Side-chain swaps in a minibinder against a Pseudomonas dehydrogenase family protein

The target is an iron-containing alcohol dehydrogenase family protein from Pseudomonas.

Target sequence: MTNTKDINSTKLTRTHAAYFEQYVEDLFRRALTEVCEVDANVNAMLALIDFKEYGKRFGEEVFKHCSYQDLKYAEKALADERVIRATEAINQAVANIKVSKDDGINHEVDARFIISGAFSQSDMVDALSESSQEVQAKAIEILLTQAAE

Starting minibinder: SPEAREAVRRLREALSDPEGVRRLQRFAFRLANGDDEDGGPPSPLFRLMSPPAAFEFTRDLFRLALDPVE

This is the structural model for those sequences.
């Protein structure tokens, strides 16, 4: 009924390998900008990683779970201008809609979103410092309860 | 090489600053959400990573850069 054809190959072609090499290199290059004043030494920093080898290993792992065709379709779909416009429109609408003013329940919801979304304690502290005093107080209550467990 | 040793030294120094680690955590979160930063639009496929996966991927790349033992 559905897809009976052999869907994918786990073997990387030269085009596939270049694709994943660029993906990993772009990720690292952007991450370097976050932690270093990247200057004339950027090429030496990039040379610390064998992007060809790591990209190949990454791509082989990806292909255990989806085809290159599916991956390219996803990439194209995510880059489609209509998808981008719709995403921006929804995000803008969320930002512009007035939500009912907060009470203790809303402060708890906000605190739980910050705590659950943080990747580290320092990221959580930064996000909480930008929130209201009421949200911070709720976060402290939640964290003290979790530490008691 | 001398250039490689200097690059490693600068990366270690940047990552020894707690603010540097916090920047990487925020970067991983923005990457997974598709937020654009300096340096042009990122690959749309970065949005397929969850925020924890993006952070782990980024962290592993820095570990690899600082310890090139395969």
């Amino acid at each position: 009924m559905t897809n009976t054809k052999d869907i994918n190959s786990t073997k990387l072609t030269r085009t596939h390998a270049a694709y994943f090499e660029q993906y990993v290199e772009d990720l690292f290059r952007r991450a370097l900008t976050e932690v270093c004043e990247v200057d004339a030494n950027v090429n030496a920093m990039l040379a610390l990683i064998d992007f060809k080898e790591y990209g190949k290993r990454f791509g082989e792992e990806v292909f255990k779970h989806c085809s290159y065709q599916d991956l390219k379709y996803a990439e194209k779909a995510l880059a489609d201008e209509r998808v981008i416009r719709a995403t921006e429109a929804i995000n803008q609408a969320v930002a512009n809609i007035k939500v009912s003013k907060d009470d203790g329940i809303n402060h708890e919801v906000d605190a739980r979103f910050i705590i659950s979304g943080a990747f580290s304690q320092s990221d959580m502290v930064d996000a909480l410092s930008e929130s209201s005093q009421e949200v911070q107080a709720k976060a402290i209550e939640i964290l003290l309860t979790q530490a008691a467990e | 090489s001398p250039e490689a040793r200097e690059a490693v030294r600068r990366l270690r120094e940047a990552l020894s600053d707690p603010e540097g680690v916090r920047r990487l955590q925020r970067f991983a979160f923005r990457l997974a959400n598709g937020d654009d930063e300096d340096g042009g639009p990122p690959s749309p496929l970065f949005r397929l990573m969850s925020p924890p996966a993006a952070f782990e991927f980024t962290r592993d790349l820095f570990r690899l850069a600082l310890d090139p033992v395969e």

Nothing here rests on binding measurements; every structure and outcome is a prediction.

The starting binder is the reference for the first design, L48K, which is predicted to bind far more weakly. In the reference, Leu48 of the binder's third helix rests against target Leu78. With lysine, the binder cannot be placed reliably on the target, perhaps because a charge is a poor partner for that nonpolar side chain.

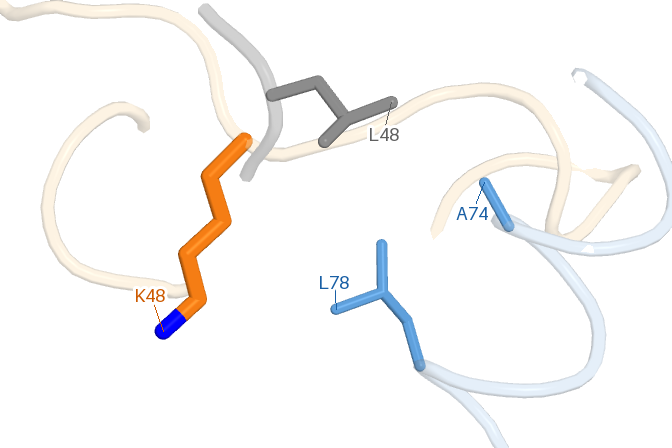
L48K overlaid on the earlier pose near target Ala74 and Leu78, with the old side chain gray, the new one orange and target residues blue. In every panel, a dashed line is a polar contact in that particular model; only those that persist from model to model count as bonds in the text.

With L61I, predicted binding is reduced. Leu61, in the binder's fourth helix, fills a hydrophobic patch formed by target Val24, Leu27, Phe28, Ile49 and Tyr54, and the swap leaves the binding mode uncertain. Isoleucine is just as nonpolar but branches closer to the backbone, so shape probably matters here.

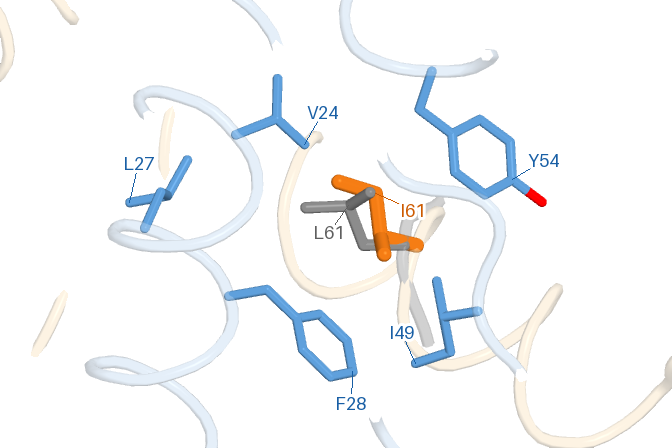
L61I among target Val24, Leu27, Phe28, Ile49 and Tyr54.

A7V/L31D/R47H/L61V gives a large predicted loss. Binder Ala7 in the first helix normally meets target Ala44, Met45 and Leu48, while binder Leu31 in the second meets target Leu27. Binder Arg47 lies along target Leu78 and hydrogen-bonds to its backbone. No dependable complex emerges. A charge beside Leu27 and a shorter side chain at 61 are plausible causes, but the swaps cannot be separated.

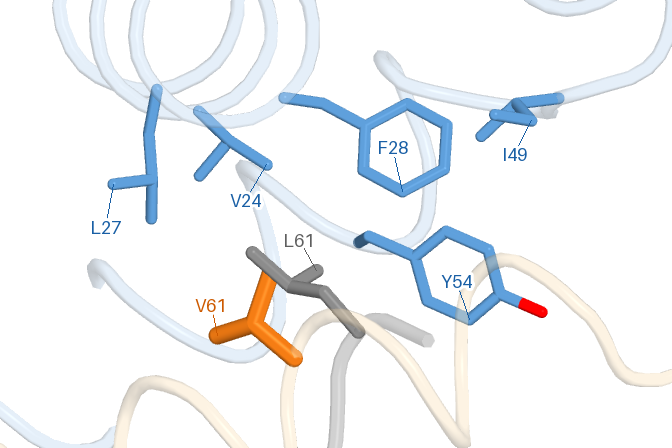
L61V with target Val24, Leu27, Phe28, Ile49 and Tyr54.

L15F leaves predicted binding essentially unchanged. Neither leucine nor phenylalanine at this first-helix position keeps a steady hold on the target, so the added ring appears to have nothing to engage.

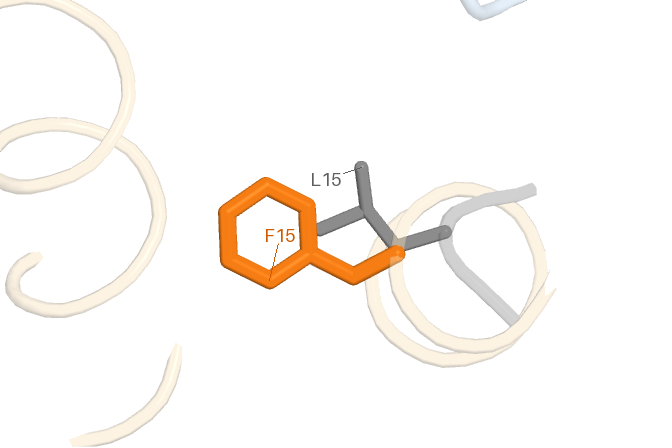
L15F, with no target residue close enough to draw.

Q25L is disfavored by the calculation. Gln25, in the binder's second helix, lies against target Phe119 and hydrogen-bonds to Ser120. Leucine cannot form that bond and only grazes target Leu143. Several contacts elsewhere also lapse, so the lost bond may be only part of the cost.

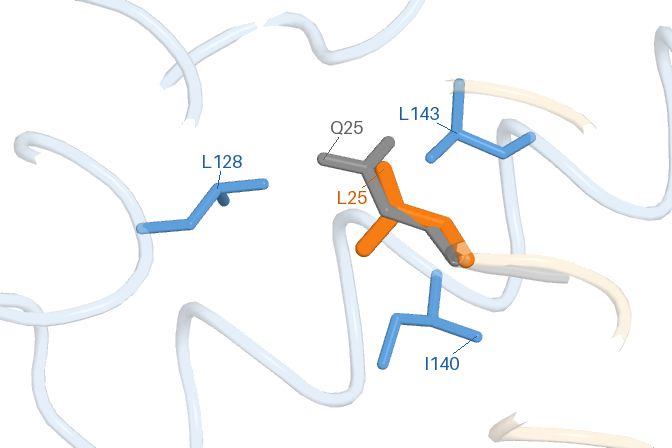
Q25L near target Leu128, Ile140 and Leu143.

R22H ranks about the same as the reference. The binder's second-helix Arg22 touches target Ser122 and forms a salt bridge with Asp126, whereas histidine makes no lasting contact. That bridge seems dispensable, as charge pairs exposed to water often are.

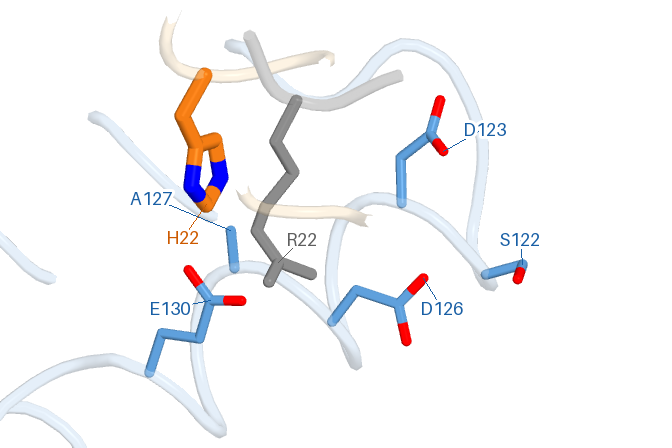
R22H beside target Ser122, Asp123, Asp126, Ala127 and Glu130.

Predicted binding is also unchanged by R22K. Lysine keeps the positive charge but pairs with target Glu130 in place of Asp126, again suggesting that position 22 is tolerant.

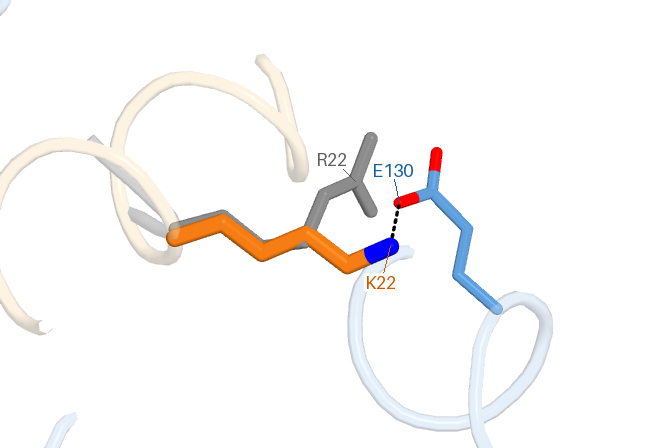
R22K with target Glu130.

D38N/L45G/F46Y/L61M ranks worse. The binder's loop residue 38 gives up a marginal contact with target Arg30. In the third helix, Leu45 had rested on target Tyr19, Tyr23, Leu71 and Glu75; glycine offers only a backbone hydrogen bond to Tyr23. Binder Tyr46 stays against target Tyr23 and Leu27, adding hydrogen bonds to their backbones and to Asp26. Binder Met61 retains just Val24 and Phe28 of its patch. Lost nonpolar contact may outweigh the new bonds, though no swap is isolated.

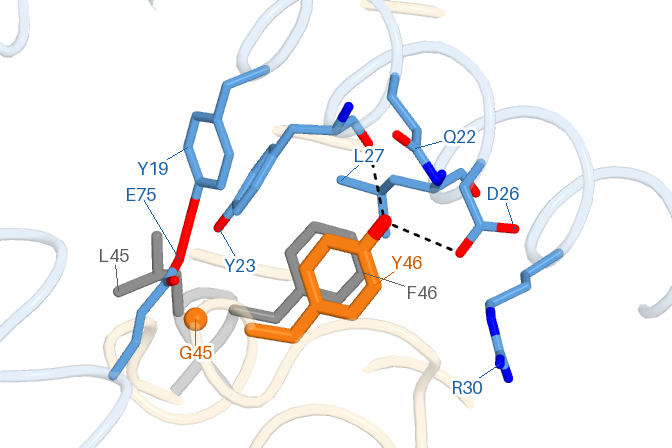
F46Y and L45G near target Tyr19, Tyr23, Asp26, Leu27 and Glu75.

L48R is strongly disfavored by the calculation. As with lysine, the leucine against target Leu78 is gone and no trustworthy placement remains. Both results suggest that this spot tolerates a long, positive side chain poorly.

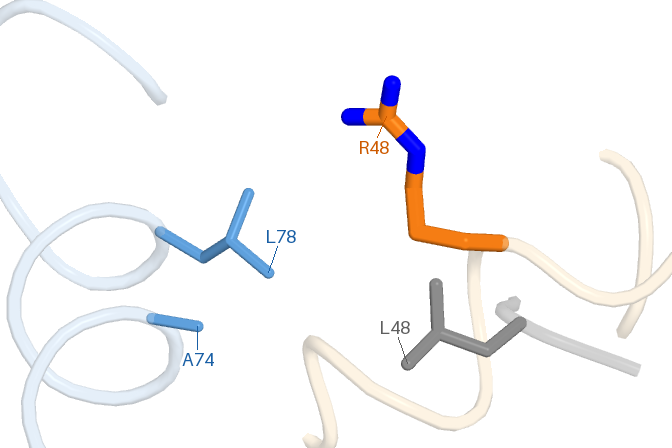
L48R near target Ala74 and Leu78.

G40E makes no appreciable difference to predicted binding. This binder loop residue hydrogen-bonds to target Arg30 through its backbone, which glutamate does as well as glycine. The new acid forms no salt bridge.

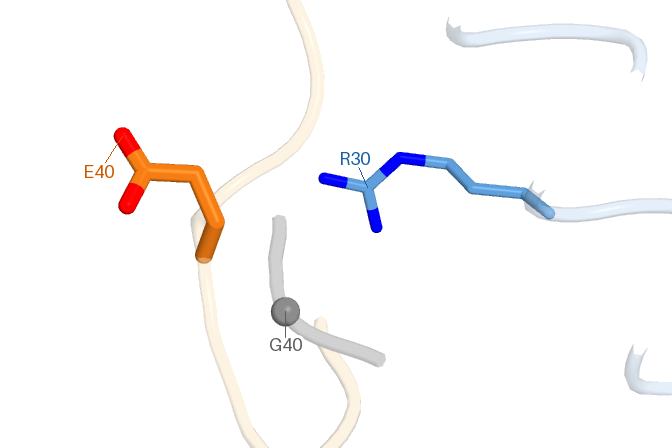
G40E beside target Arg30.

The L45F design is predicted to bind more weakly. The binder's new phenylalanine keeps target Tyr23, Leu71 and Glu75 and trades Tyr19 for Phe58, while nearby binder Pro42 and Phe46 lose their contacts with target Arg30 and Asp26, respectively. The bulkier ring may unsettle its neighbours.

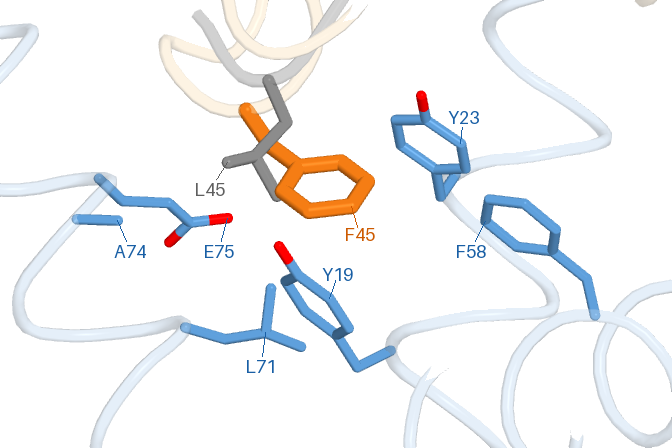
L45F among target Tyr19, Tyr23, Phe58, Leu71, Ala74 and Glu75.

F27Y/P42D/P52A/T58N ranks far worse. Phe27, in the binder's second helix, normally covers target Leu27, Arg30, Ala31 and Glu34, and loop residue Pro42 leans on Arg30. In the fourth helix, Pro52 only brushes target Phe119, and Thr58 brushes Leu27 and Ala31. The variant has no reliable binding mode. Added polarity near a largely nonpolar surface or the loss of rigid prolines could be responsible.

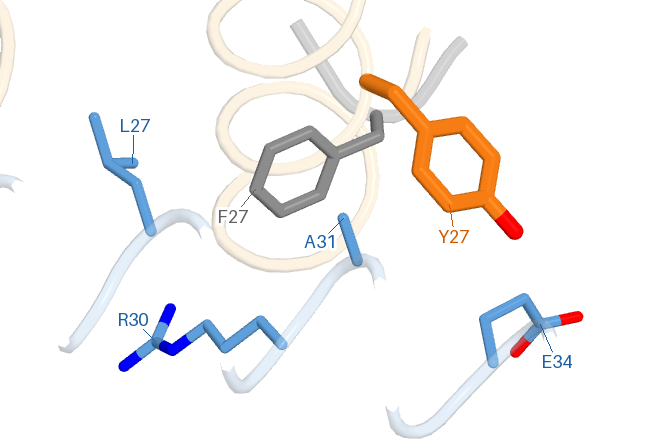
F27Y with target Leu27, Arg30, Ala31 and Glu34.

For R10N, predicted binding is about the same. The binder's first-helix Arg10 forms a salt bridge with target Asp39, hydrogen-bonds to the Glu37 backbone and touches Asn41 and Met45. Asparagine merely skims Cys36 and Met45. The contacts do not explain why losing so much costs so little.

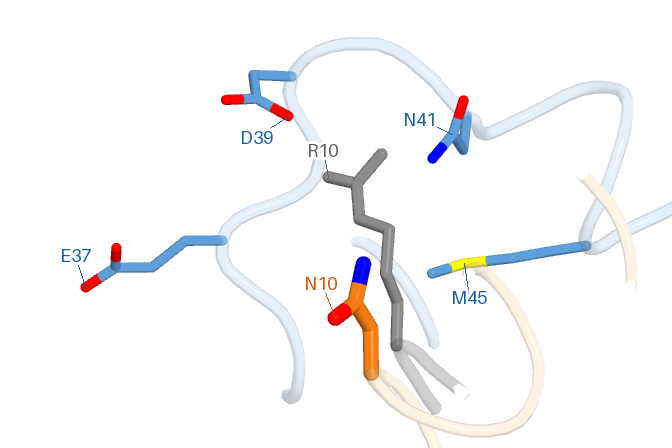
R10N near target Glu37, Asp39, Asn41 and Met45.

D35R is predicted to bind more tightly and becomes the reference. Asp35, in the loop after the binder's second helix, had no steady partner, whereas arginine reaches target Glu88 and forms a salt bridge. Reversing the charge probably suits this acidic neighbour, even though binder Asp36 now lies near the like-charged target Glu34.

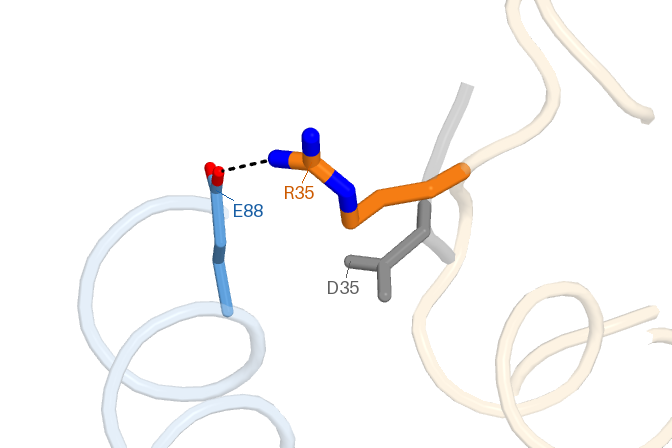
D35R with target Glu88.

Adding L64E brings a predicted gain, and this design is the next reference. Leu64, in the binder's fourth helix, touched target Ile49 and Tyr54. Glutamate stays against Tyr54 and adds a salt bridge with Arg57. The position seems to lie at the rim of the hydrophobic patch, where a side chain can rest its stem on a ring and present a charge beyond it.

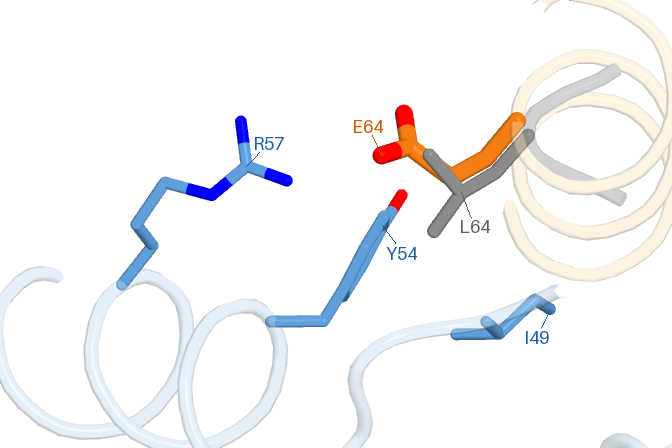
L64E with target Ile49, Tyr54 and Arg57.

D36N ranks worse than this reference. The binder's loop Asp36 forms a salt bridge with target Arg30, which asparagine reduces to a neutral hydrogen bond. The attraction to Arg30 apparently matters more than any repulsion from Glu34, and contacts gained elsewhere do not compensate.

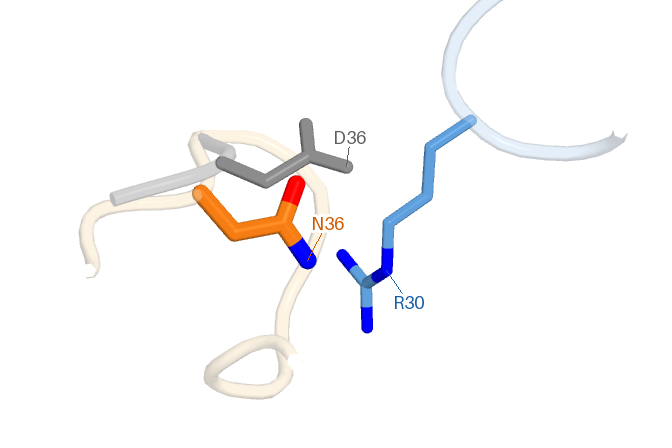
D36N beside target Arg30.

Predicted binding is improved by A14V/D38S/F46Y/F57M, and all these swaps are carried forward. Binder Val14, in the first helix, keeps alanine's contact with target Val35. Ser38 removes a negative charge near target Glu34 and hydrogen-bonds through its backbone to Arg30. Binder Tyr46 again bonds to the backbones of target Tyr23 and Leu27. In the fourth helix, flexible Met57 keeps target Leu27 and Phe58, leaves Tyr54 and reaches Tyr23 and Val24. Binder Arg23 also gains a salt bridge with target Glu34. No single swap can be credited, and F46Y has now appeared in both a lower-ranking and a higher-ranking design.

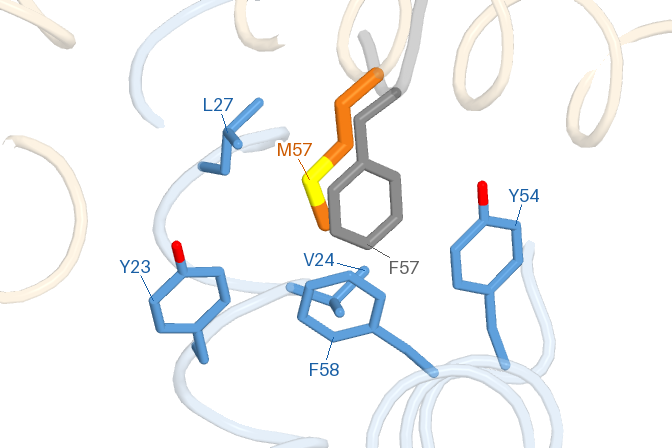
F57M among target Tyr23, Val24, Leu27, Tyr54 and Phe58.

V8E/L24F/R26Q/P42V produces a large predicted loss against the updated reference. In the binder's first helix, Val8 sat against target Leu48, which glutamate hardly reaches. In the second, Phe24 keeps leucine's partners, target Ala31 and Val35, and Gln26 drops faint contacts with Ser122 and Asp123. Binder Val42 still meets target Arg30. The whole binder shifts, however, and its Arg23 loses the bridge to Glu34. A charge facing Leu48 or a crowding ring at 24 might drive the movement, but neither is isolated.

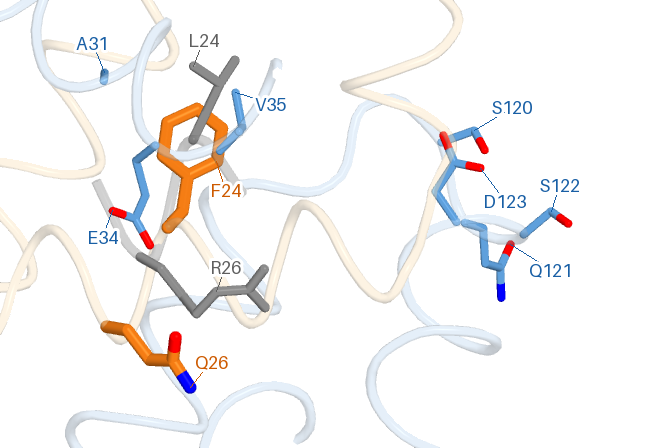
L24F and R26Q near target Ala31, Glu34, Val35, Ser122 and Asp123.

The best design overall therefore carries A14V/D35R/D38S/F46Y/F57M/L64E. It ranks far better than the start, and its interface is predicted with confidence. The bridge from binder Arg35 to target Glu88 is not among its steady contacts, so that explanation remains tentative.

Final sequence: SPEAREAVRRLREVLSDPEGVRRLQRFAFRLANGRDESGGPPSPLYRLMSPPAAFEMTRDLFREALDPVE

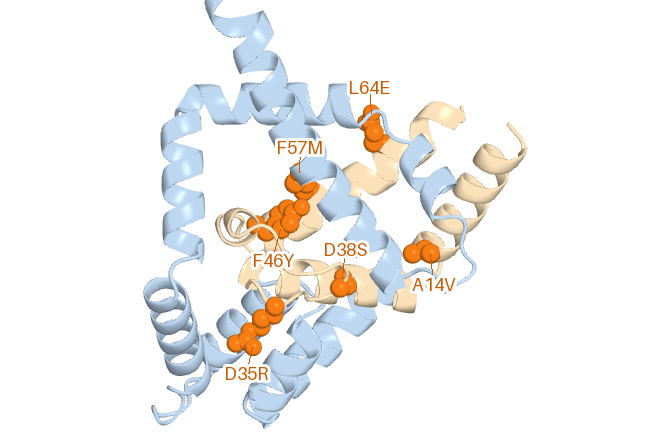
The final complex, with the target pale blue, the binder pale orange and side chains that differ from the start as orange spheres.

The predictions favor a binder that covers this target's nonpolar helical surfaces with closely fitting side chains. The clearest preferences are for leucine at binder position 61 against target Val24, Phe28, Ile49 and Tyr54, at 45 against Tyr19 and Tyr23, and at 48 against Leu78. The best design also sets Tyr46 and Met57 against target Tyr23 and Leu27, Phe27 and Leu24 over Ala31, and small nonpolar residues at 7 and 8 against Leu48, although these were changed only in groups.

Around that core, the predictions favor complementary charge: an acid at binder 36 for target Arg30, glutamate at 64 for Arg57, and arginine over aspartate at 35. Positions 10, 15, 22 and 40 accept the swaps tried. The calculation argues against a positive charge at 48, isoleucine at 61, phenylalanine at 45, leucine in place of the polar Gln25, and neutralizing Asp36.